# Fitting a nanobody to the surface of HxlR

The site on HxlR, a bacterial HTH-type transcriptional activator, mixes opposite charges, polar amides and a few hydrophobic side chains across helices, strands and loops. A binder has to cover this surface while replacing the hydrogen bonds that its polar groups would otherwise make with water.

Target sequence: MKDVNYQLDECPVQKILNLFQGKWNLRIIYELSKHESMRFGELKKAVPDISNTVLTSTLKALENQGIVLRQQFNEVPPHVEYSLTESAKALDKVFQTMREWGNRYL

Starting nanobody (VHH): EVQLVESGGGLVQPGGSLTLSCAASGFTVSDYTMAWYRQAPGKKRELVAFITSGGVIQYMDSVKGRFTISRDNAKNSVYLQMNSLRAEDTAVYYCAANLWDRNMFSWGQGTLVTVSS

Modelled complex:
């Protein structure tokens, strides 16, 4: 017999909440959503309270979850930039709705 | 030592299919994001598809439904199945690995795919 536990285990909202559990995850996603891509130093400047070690580990975890894309460009000099994946860019509508609600009720 | 060796490129007619292979050594492919990039003459190298350690897959829009990325952990290899090929898919295809914990982004030497009558 299926019950509440079965429904909770498959809930996509719970998956989203788990994605956002990290102290910095939403902040990094938000900053990346404002630009086509950003370098590590630009992200560090946008989130000044984060340490380099925590920023690196946060970006790695977001990449493993398919949210962040890290790319090396073979320009001179070579450089690395971070961007949101296509699926993560779809979160923009979610953030807009959250902003509207927050502006109205908080 | 980290190495990525691509194979499977060649000449194929429009509408045809090819399977590209990328054999990795020096690391375990399932622990990292693996990607295929391509570079057409006179163009910048562009991301085609990736698969993360968590199994998340994404494709560029122009190849969705035609290309499939996969990995075989037992062979420590990544594949790109390319179906319904078009002239615009002509490029050198590169396998890449994002080795974060080694502060390393590694590339293979590339394999040429030519789609022509």
């Amino acid at each position: 017999m299926k019950d509440v536990n079965y429904q909770l285990d498959e809930c996509p909202v719970q998956k989203i909440l788990n994605l956002f559990q990290g102290k910095w995850n939403l902040r990094i996603i938000y900053e990346l959503s404002k630009h086509e891509s950003m370098r590590f130093g630009e992200l560090k400047k946008a989130v000044p309270d984060i340490s380099n070690t925590v920023l690196t580990s946060t970006l790695k975890a977001l990449e493993n979850q398919g949210i962040v894309l890290r790319q090396q460009f073979n320009e001179v000099p070579p450089h690395v930039e971070y961007s949101l994946t296509e699926s993560a860019k779809a979160l923009d509508k979610v953030f807009q709705t959250m902003r509207e609600w927050g502006n109205r009720y908080l | 030592e980290v190495q990525l060796v691509e194979s499977g490129g060649g000449l194929v007619q429009p509408g045809g299919s090819l399977t590209l292979s990328c054999a990795a050594s020096g690391f375990t492919v399932s622990d990292y994001t693996m990607a295929w990039y391509r570079q057409a003459p006179g163009k910048k190298r562009e991301l085609v598809a990736f698969i993360t350690s968590g199994g998340v897959i994404q494709y560029m829009d122009s190849v969705k439904g035609r290309f499939t990325i996969s990995r075989d952990n037992a062979k420590n290899s990544v594949y790109l199945q390319m179906n319904s090929l078009r002239a615009e898919d002509t490029a050198v295809y590169y396998c890449a690995a994002n080795l974060w914990d080694r502060n390393m982004f590694s590339w293979g030497q590339g394999t040429l795919v030519t789609v022509s009558s």

All structures and binding outcomes here were predicted by computer, not measured. Numbering is sequential along each chain and follows no antibody scheme. Mutations were always in the nanobody, and each mutant was compared with the baseline, the best design up to that point.

## Gln58Thr/Trp100Tyr

Gln58 in CDR2 grazed target Thr85, Glu86 and Ser87. Trp100 in CDR3 lay against target Thr56, Leu59, Lys60, Glu63, Arg70 and Tyr82, and hydrogen-bonded to Glu63. The modelled interaction became far weaker, leaving no reliable pose. Tyrosine may have fitted the indole's site poorly, but neither mutation was tested alone.

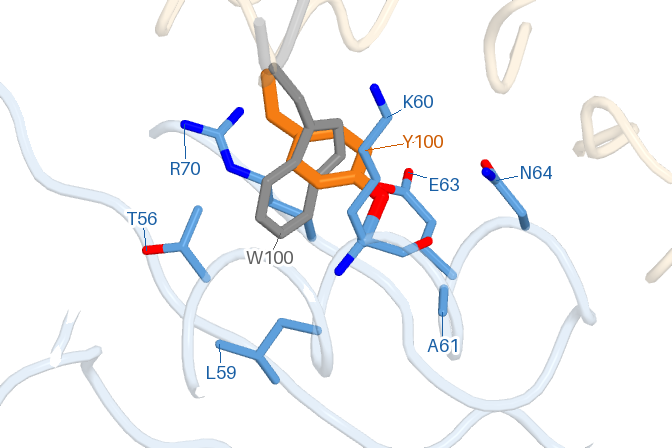
Trp100Tyr near target Lys60, Glu63 and Arg70, with the old side chain gray, the new one orange and target residues blue. Throughout, dashed lines are the polar contacts of just the one model drawn; the discussion ignores those that don't recur across predictions.

## Asn98Asp/Asn103Asp

In CDR3, Asn98 hydrogen-bonded to target Glu63 and Arg70, while Asn103 only brushed Arg70. Turning both amides into acids greatly weakened the modelled interaction. The mutant could not be placed with confidence, perhaps because Asp98 repelled target Glu63.

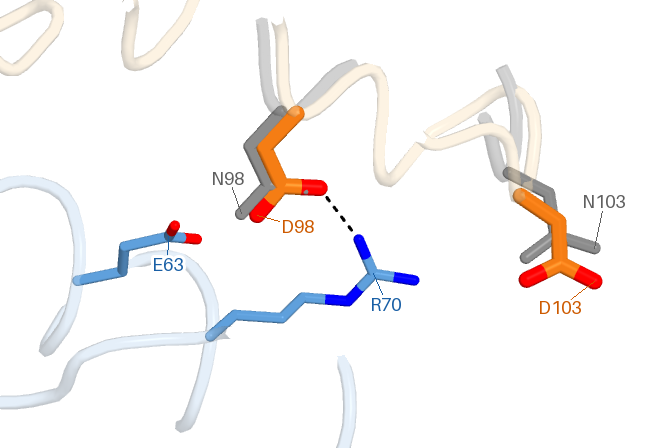
Asn98Asp/Asn103Asp beside target Glu63 and Arg70.

## Trp100Gln/Asn103Trp

This mutant removed the broadly packed indole at 100 and added one at 103, which had skimmed target Arg70. The modelled interaction was about as strong as before, and the baseline stood. Gln100 packed only against target Lys60 and Arg70, but Trp103 reached target Phe40 and framework Trp107 hydrogen-bonded to target Gln72. These gains may have offset the loss.

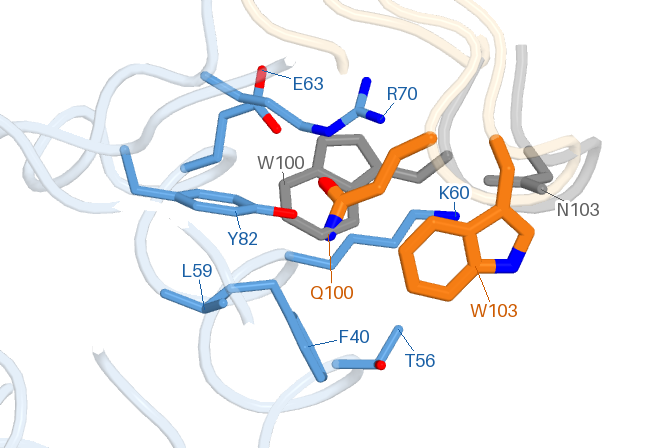
Trp100Gln/Asn103Trp with target residues including Phe40, Lys60 and Arg70.

## Asp101Glu/Phe105Pro

In CDR3, Asp101 had no steady partner and Phe105 rested on target Gln72. Little changed in modelled strength, and the pair was not kept. The longer Glu101 formed a salt bridge with target Lys60, and binder Asn98 bonded to the backbone of target Arg70. Possibly cancelling this, Pro105 made no lasting contact and framework Tyr37 lost its hydrogen bond to target Gln71.

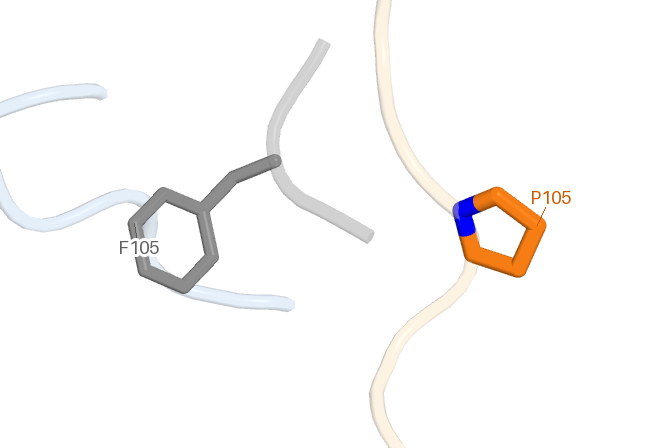
Phe105Pro, with the old binder laid onto the new pose and no target residue close enough to draw.

## Thr52Ile/Ser53Gly

Both CDR2 residues hydrogen-bonded to target Asn64, Thr52 to its backbone. The mutant's modelled interaction was far weaker, and no dependable pose emerged. Removing both hydroxyls probably cost the loop its hold on that asparagine.

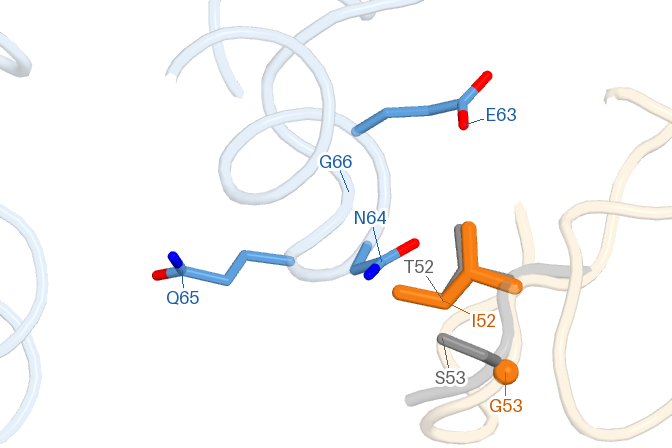
Thr52Ile/Ser53Gly laid onto the baseline pose, near target Glu63 through Gly66.

## Phe50Tyr/Gly54Phe

In CDR2, Phe50 packed against target Thr85, and Gly54 just reached target Asn64. Enlarging both sharply weakened the modelled interaction. Without a trustworthy pose, contacts could not show whether the added hydroxyl or the added ring was responsible.

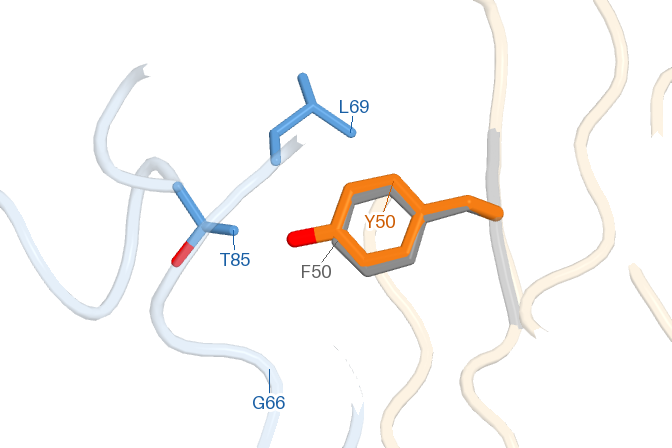
Phe50Tyr laid onto the baseline pose, near target Gly66, Leu69 and Thr85.

## Thr33Val/Trp100Tyr

Thr33 in CDR1 and Trp100 each hydrogen-bonded to target Glu63. A much weaker modelled interaction followed, with the binder's placement uncertain. Valine keeps threonine's shape but lacks its hydroxyl, so the target carboxylate may have been left short of donors once the indole was also gone.

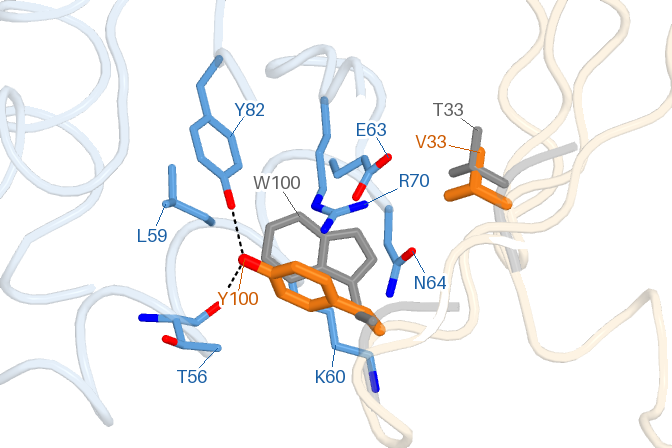
Thr33Val/Trp100Tyr around target Lys60, Glu63, Asn64 and Arg70.

## Thr52Val/Val56Leu

Thr52 bonded to the backbone of target Asn64, and its CDR2 neighbor Val56 covered target Gln65 and Gly66. The modelled interaction weakened greatly and gave no convincing pose. Loss of the Thr52 hydroxyl was again a plausible cause, though the larger leucine could also have crowded the site.

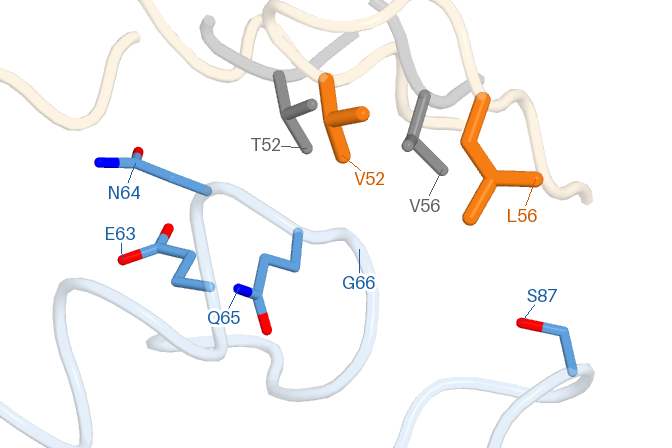
Thr52Val/Val56Leu beside target Asn64, Gln65 and Gly66.

## Asp101Glu/Phe105Glu

Glutamates replaced both the unengaged Asp101 and Phe105, which touched target Gln72. The modelled interaction stayed roughly level, so the baseline remained. Glu101 again paired with target Lys60, while Glu105 packed against target Gln72 and bonded to its backbone. Binder Tyr37 again lost its bond to target Gln71, and the cost of desolvating the acids may also have limited any gain.

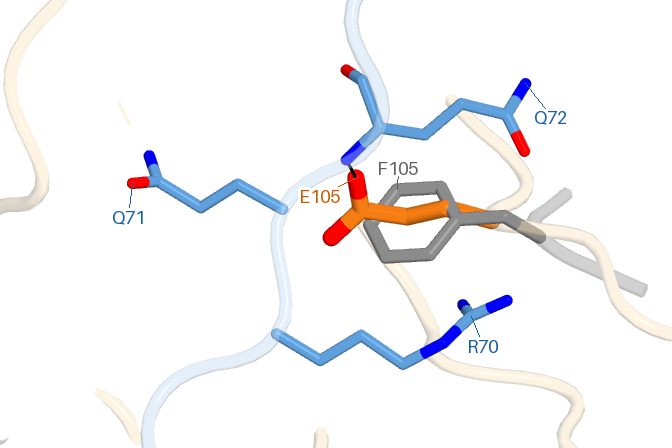
Phe105Glu alongside target Arg70, Gln71 and Gln72.

## Phe50Pro/Phe105Glu

These phenylalanines had rested on target Thr85 and Gln72, respectively. Replacing them made the modelled interaction weaker, and the pose was unresolved. Since Glu105 had been tolerated in the previous mutant, the likelier cause was Pro50, which removes an aromatic surface and constrains the backbone.

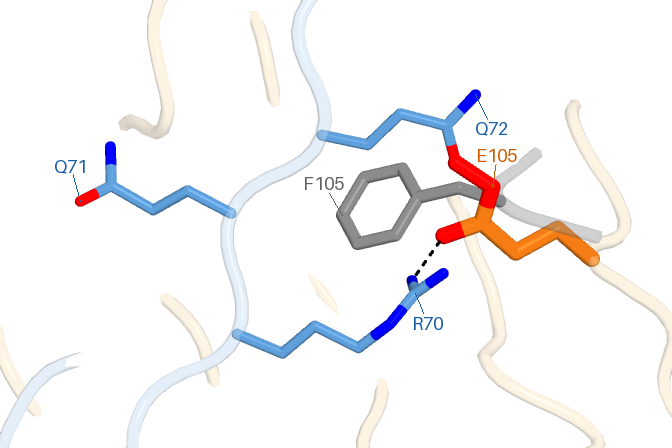
Phe105Glu in this mutant, with target Arg70, Gln71 and Gln72.

## Gln58Met/Asn98Ser

Gln58 lay at the fringe of target Thr85, Glu86 and Ser87, and Asn98 bridged target Glu63 and Arg70. The modelled interaction became far stronger, making this mutant the baseline.

Ser98 kept both hydrogen bonds without packing against target Arg70, and Met58 had no steady contact. Elsewhere, the backbone of binder Asn103 bonded to target Arg70, binder Met104 settled on target Gln72, and framework Lys44 formed a salt bridge with target Glu75. The bond from binder Tyr37 to target Gln71 was lost. The smaller serine may have let CDR3 sit closer, although a contribution from Met58 could not be excluded.

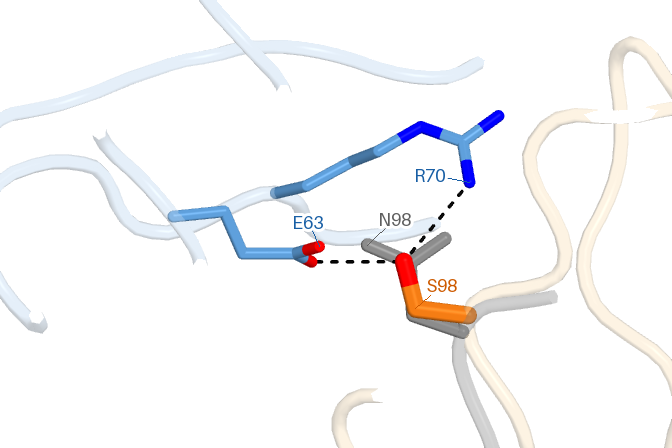
Asn98Ser with target Glu63 and Arg70.

## Thr52Asn/Ser98Asp

Thr52 held the backbone of target Asn64, and the new Ser98 linked target Glu63 and Arg70. Changing both left the modelled interaction far weaker, with no credible pose. Asp98 again risked repelling the target glutamate, and asparagine, though polar, may have lacked the geometry needed at 52.

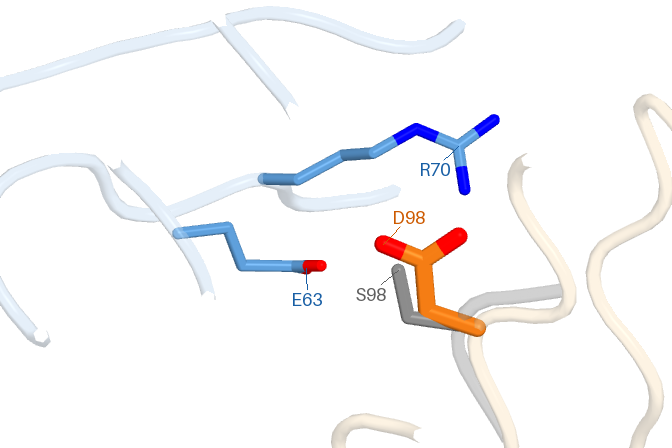
Ser98Asp laid onto the baseline pose, beside target Glu63 and Arg70.

## Ser53His/Met104Ser

Ser53 hydrogen-bonded to target Asn64, while Met104 in CDR3 lay across target Gln72, Pro78 and His79. The modelled interaction weakened. His53 only grazed Asn64, and Ser104 scarcely reached target Arg70 and Gln72. Binder Lys44 lost its salt bridge, and binder Asn103 its backbone bond. Serine was probably too short to replace methionine, and histidine may have been too bulky at 53.

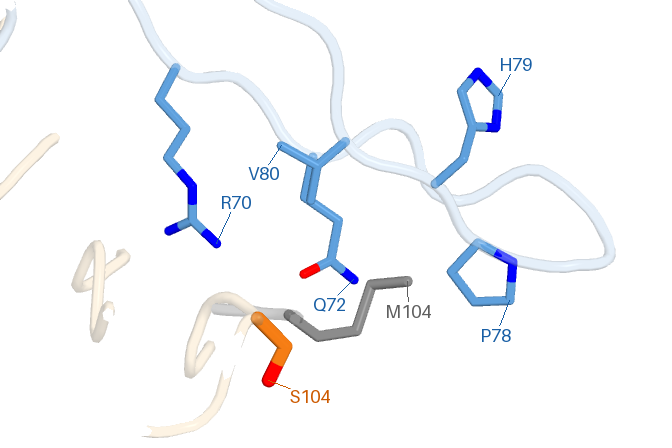
Met104Ser near target Arg70, Gln72, Pro78, His79 and Val80.

## Arg102Gln/Asn103Asp

Both CDR3 residues hydrogen-bonded through their backbones to target Arg70. The pair strengthened the modelled interaction and was carried forward. Both bonds persisted, and binder Met104 extended its packing to target Val80. A more negative loop plausibly suited the target arginine. The result also pointed to Asp98 as the likelier problem in Asn98Asp/Asn103Asp.

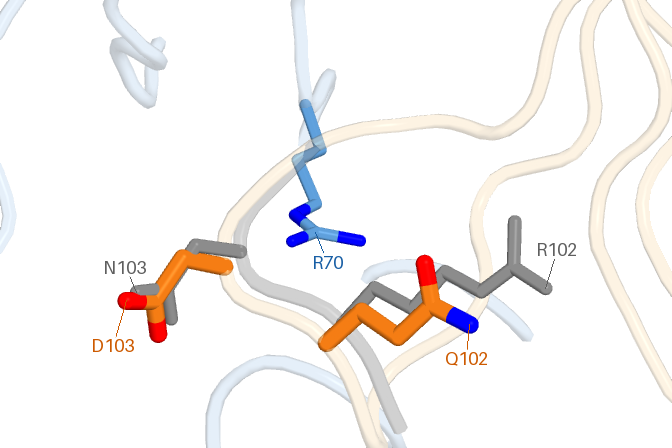
Arg102Gln/Asn103Asp next to target Arg70.

## Ser98Asp/Asp103Tyr

Ser98 bonded to target Glu63 and Arg70, and the Asp103 backbone to that same arginine. The modelled interaction came out much weaker, and no pose could be trusted. Every mutant carrying Asp98 had fared this way, consistent with charge repulsion, though each had a second mutation, here one that removed an acid near target Arg70.

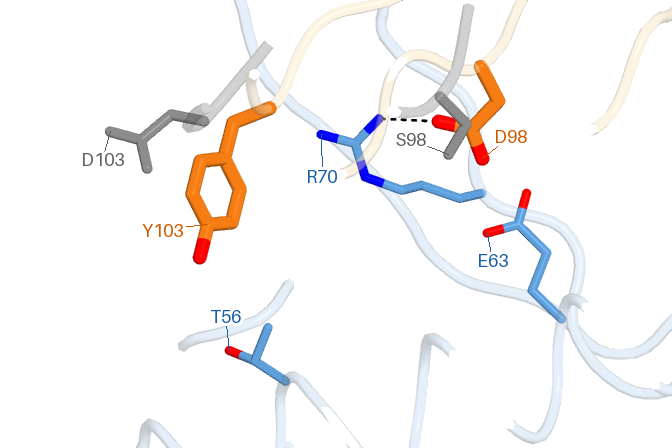
Ser98Asp/Asp103Tyr with target Thr56, Glu63 and Arg70.

## Tyr32Asn/Met104Gly

Tyr32 in CDR1 lightly touched target Lys60, whereas Met104 covered target Gln72, Pro78, His79 and Val80. Their replacement made the modelled interaction far weaker and the pose uncertain. Glycine offers no side chain for that patch and may also have loosened CDR3.

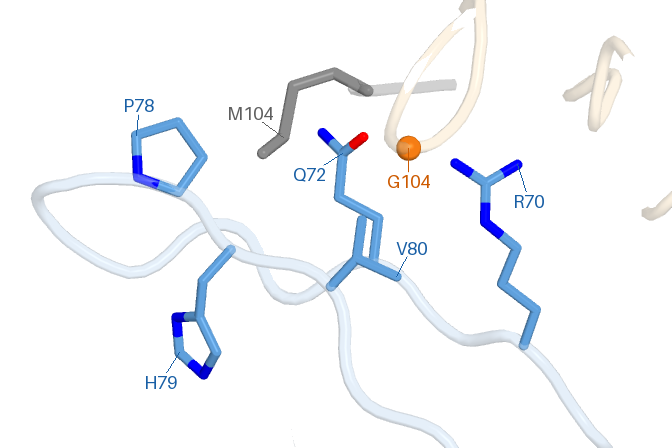
Met104Gly laid onto the baseline pose, near target Gln72, Pro78, His79 and Val80.

## Tyr32Thr/Gly54Leu

Tyr32 and Gly54 made only glancing contact with target Lys60 and Asn64, respectively. The modelled interaction grew stronger, and both mutations were kept. Thr32 had no steady partner, while Leu54 packed against target Asn64 and Gln65, the likelier source of the gain. Position 54 could therefore accept a side chain, so the Phe50Tyr/Gly54Phe result may have reflected the rigid ring or Tyr50.

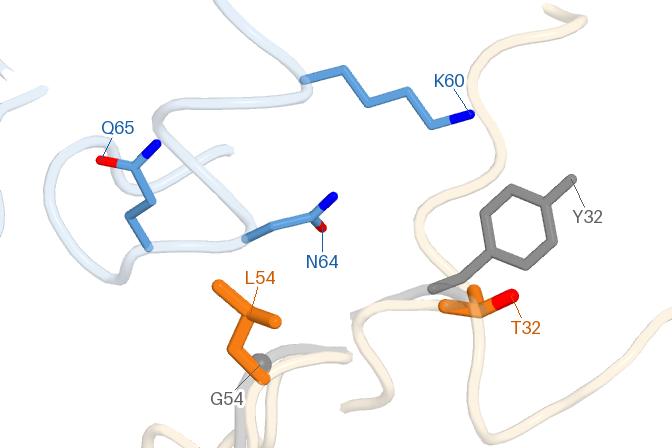
Tyr32Thr/Gly54Leu with target Lys60, Asn64 and Gln65.

## The final design

The best design carried Tyr32Thr/Gly54Leu/Gln58Met/Asn98Ser/Arg102Gln/Asn103Asp. Its modelled interaction was far stronger than the starting nanobody's, and its interface was predicted with confidence.

Final sequence: EVQLVESGGGLVQPGGSLTLSCAASGFTVSDTTMAWYRQAPGKKRELVAFITSLGVIMYMDSVKGRFTISRDNAKNSVYLQMNSLRAEDTAVYYCAASLWDQDMFSWGQGTLVTVSS

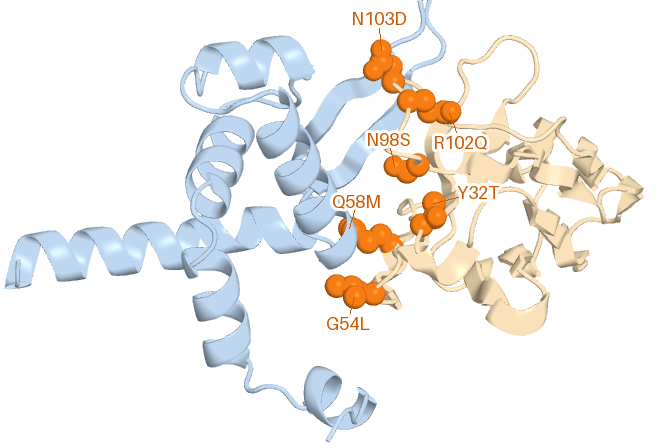
The final complex, with the target pale blue, the binder pale orange and the mutated side chains as orange spheres.

## What this target wants from a binder

The predictions favored neutral hydrogen-bonding groups around target Glu63, supplied by binder Thr33, a small Ser98 and the broadly packed Trp100. Target Arg70 was held by Ser98 and the backbone at binder positions 99, 102 and 103, and appeared to prefer neutral Gln102 with acidic Asp103.

They also favored a long hydrophobic side chain at 104, with methionine covering target Gln72 and Pro78 through Val80. In CDR2, the preferred set was small hydroxyl residues at 52 and 53 for target Asn64, leucine beside them at 54, and phenylalanine at 50, which ended up against target Leu69. Positions 101 and 105 tolerated change without net benefit.

Because mutations came in pairs, the cautions are inferences. The predictions argued against aspartate at 98, tyrosine at 100, replacing Phe50, Thr52 or Ser53, and shortening Met104.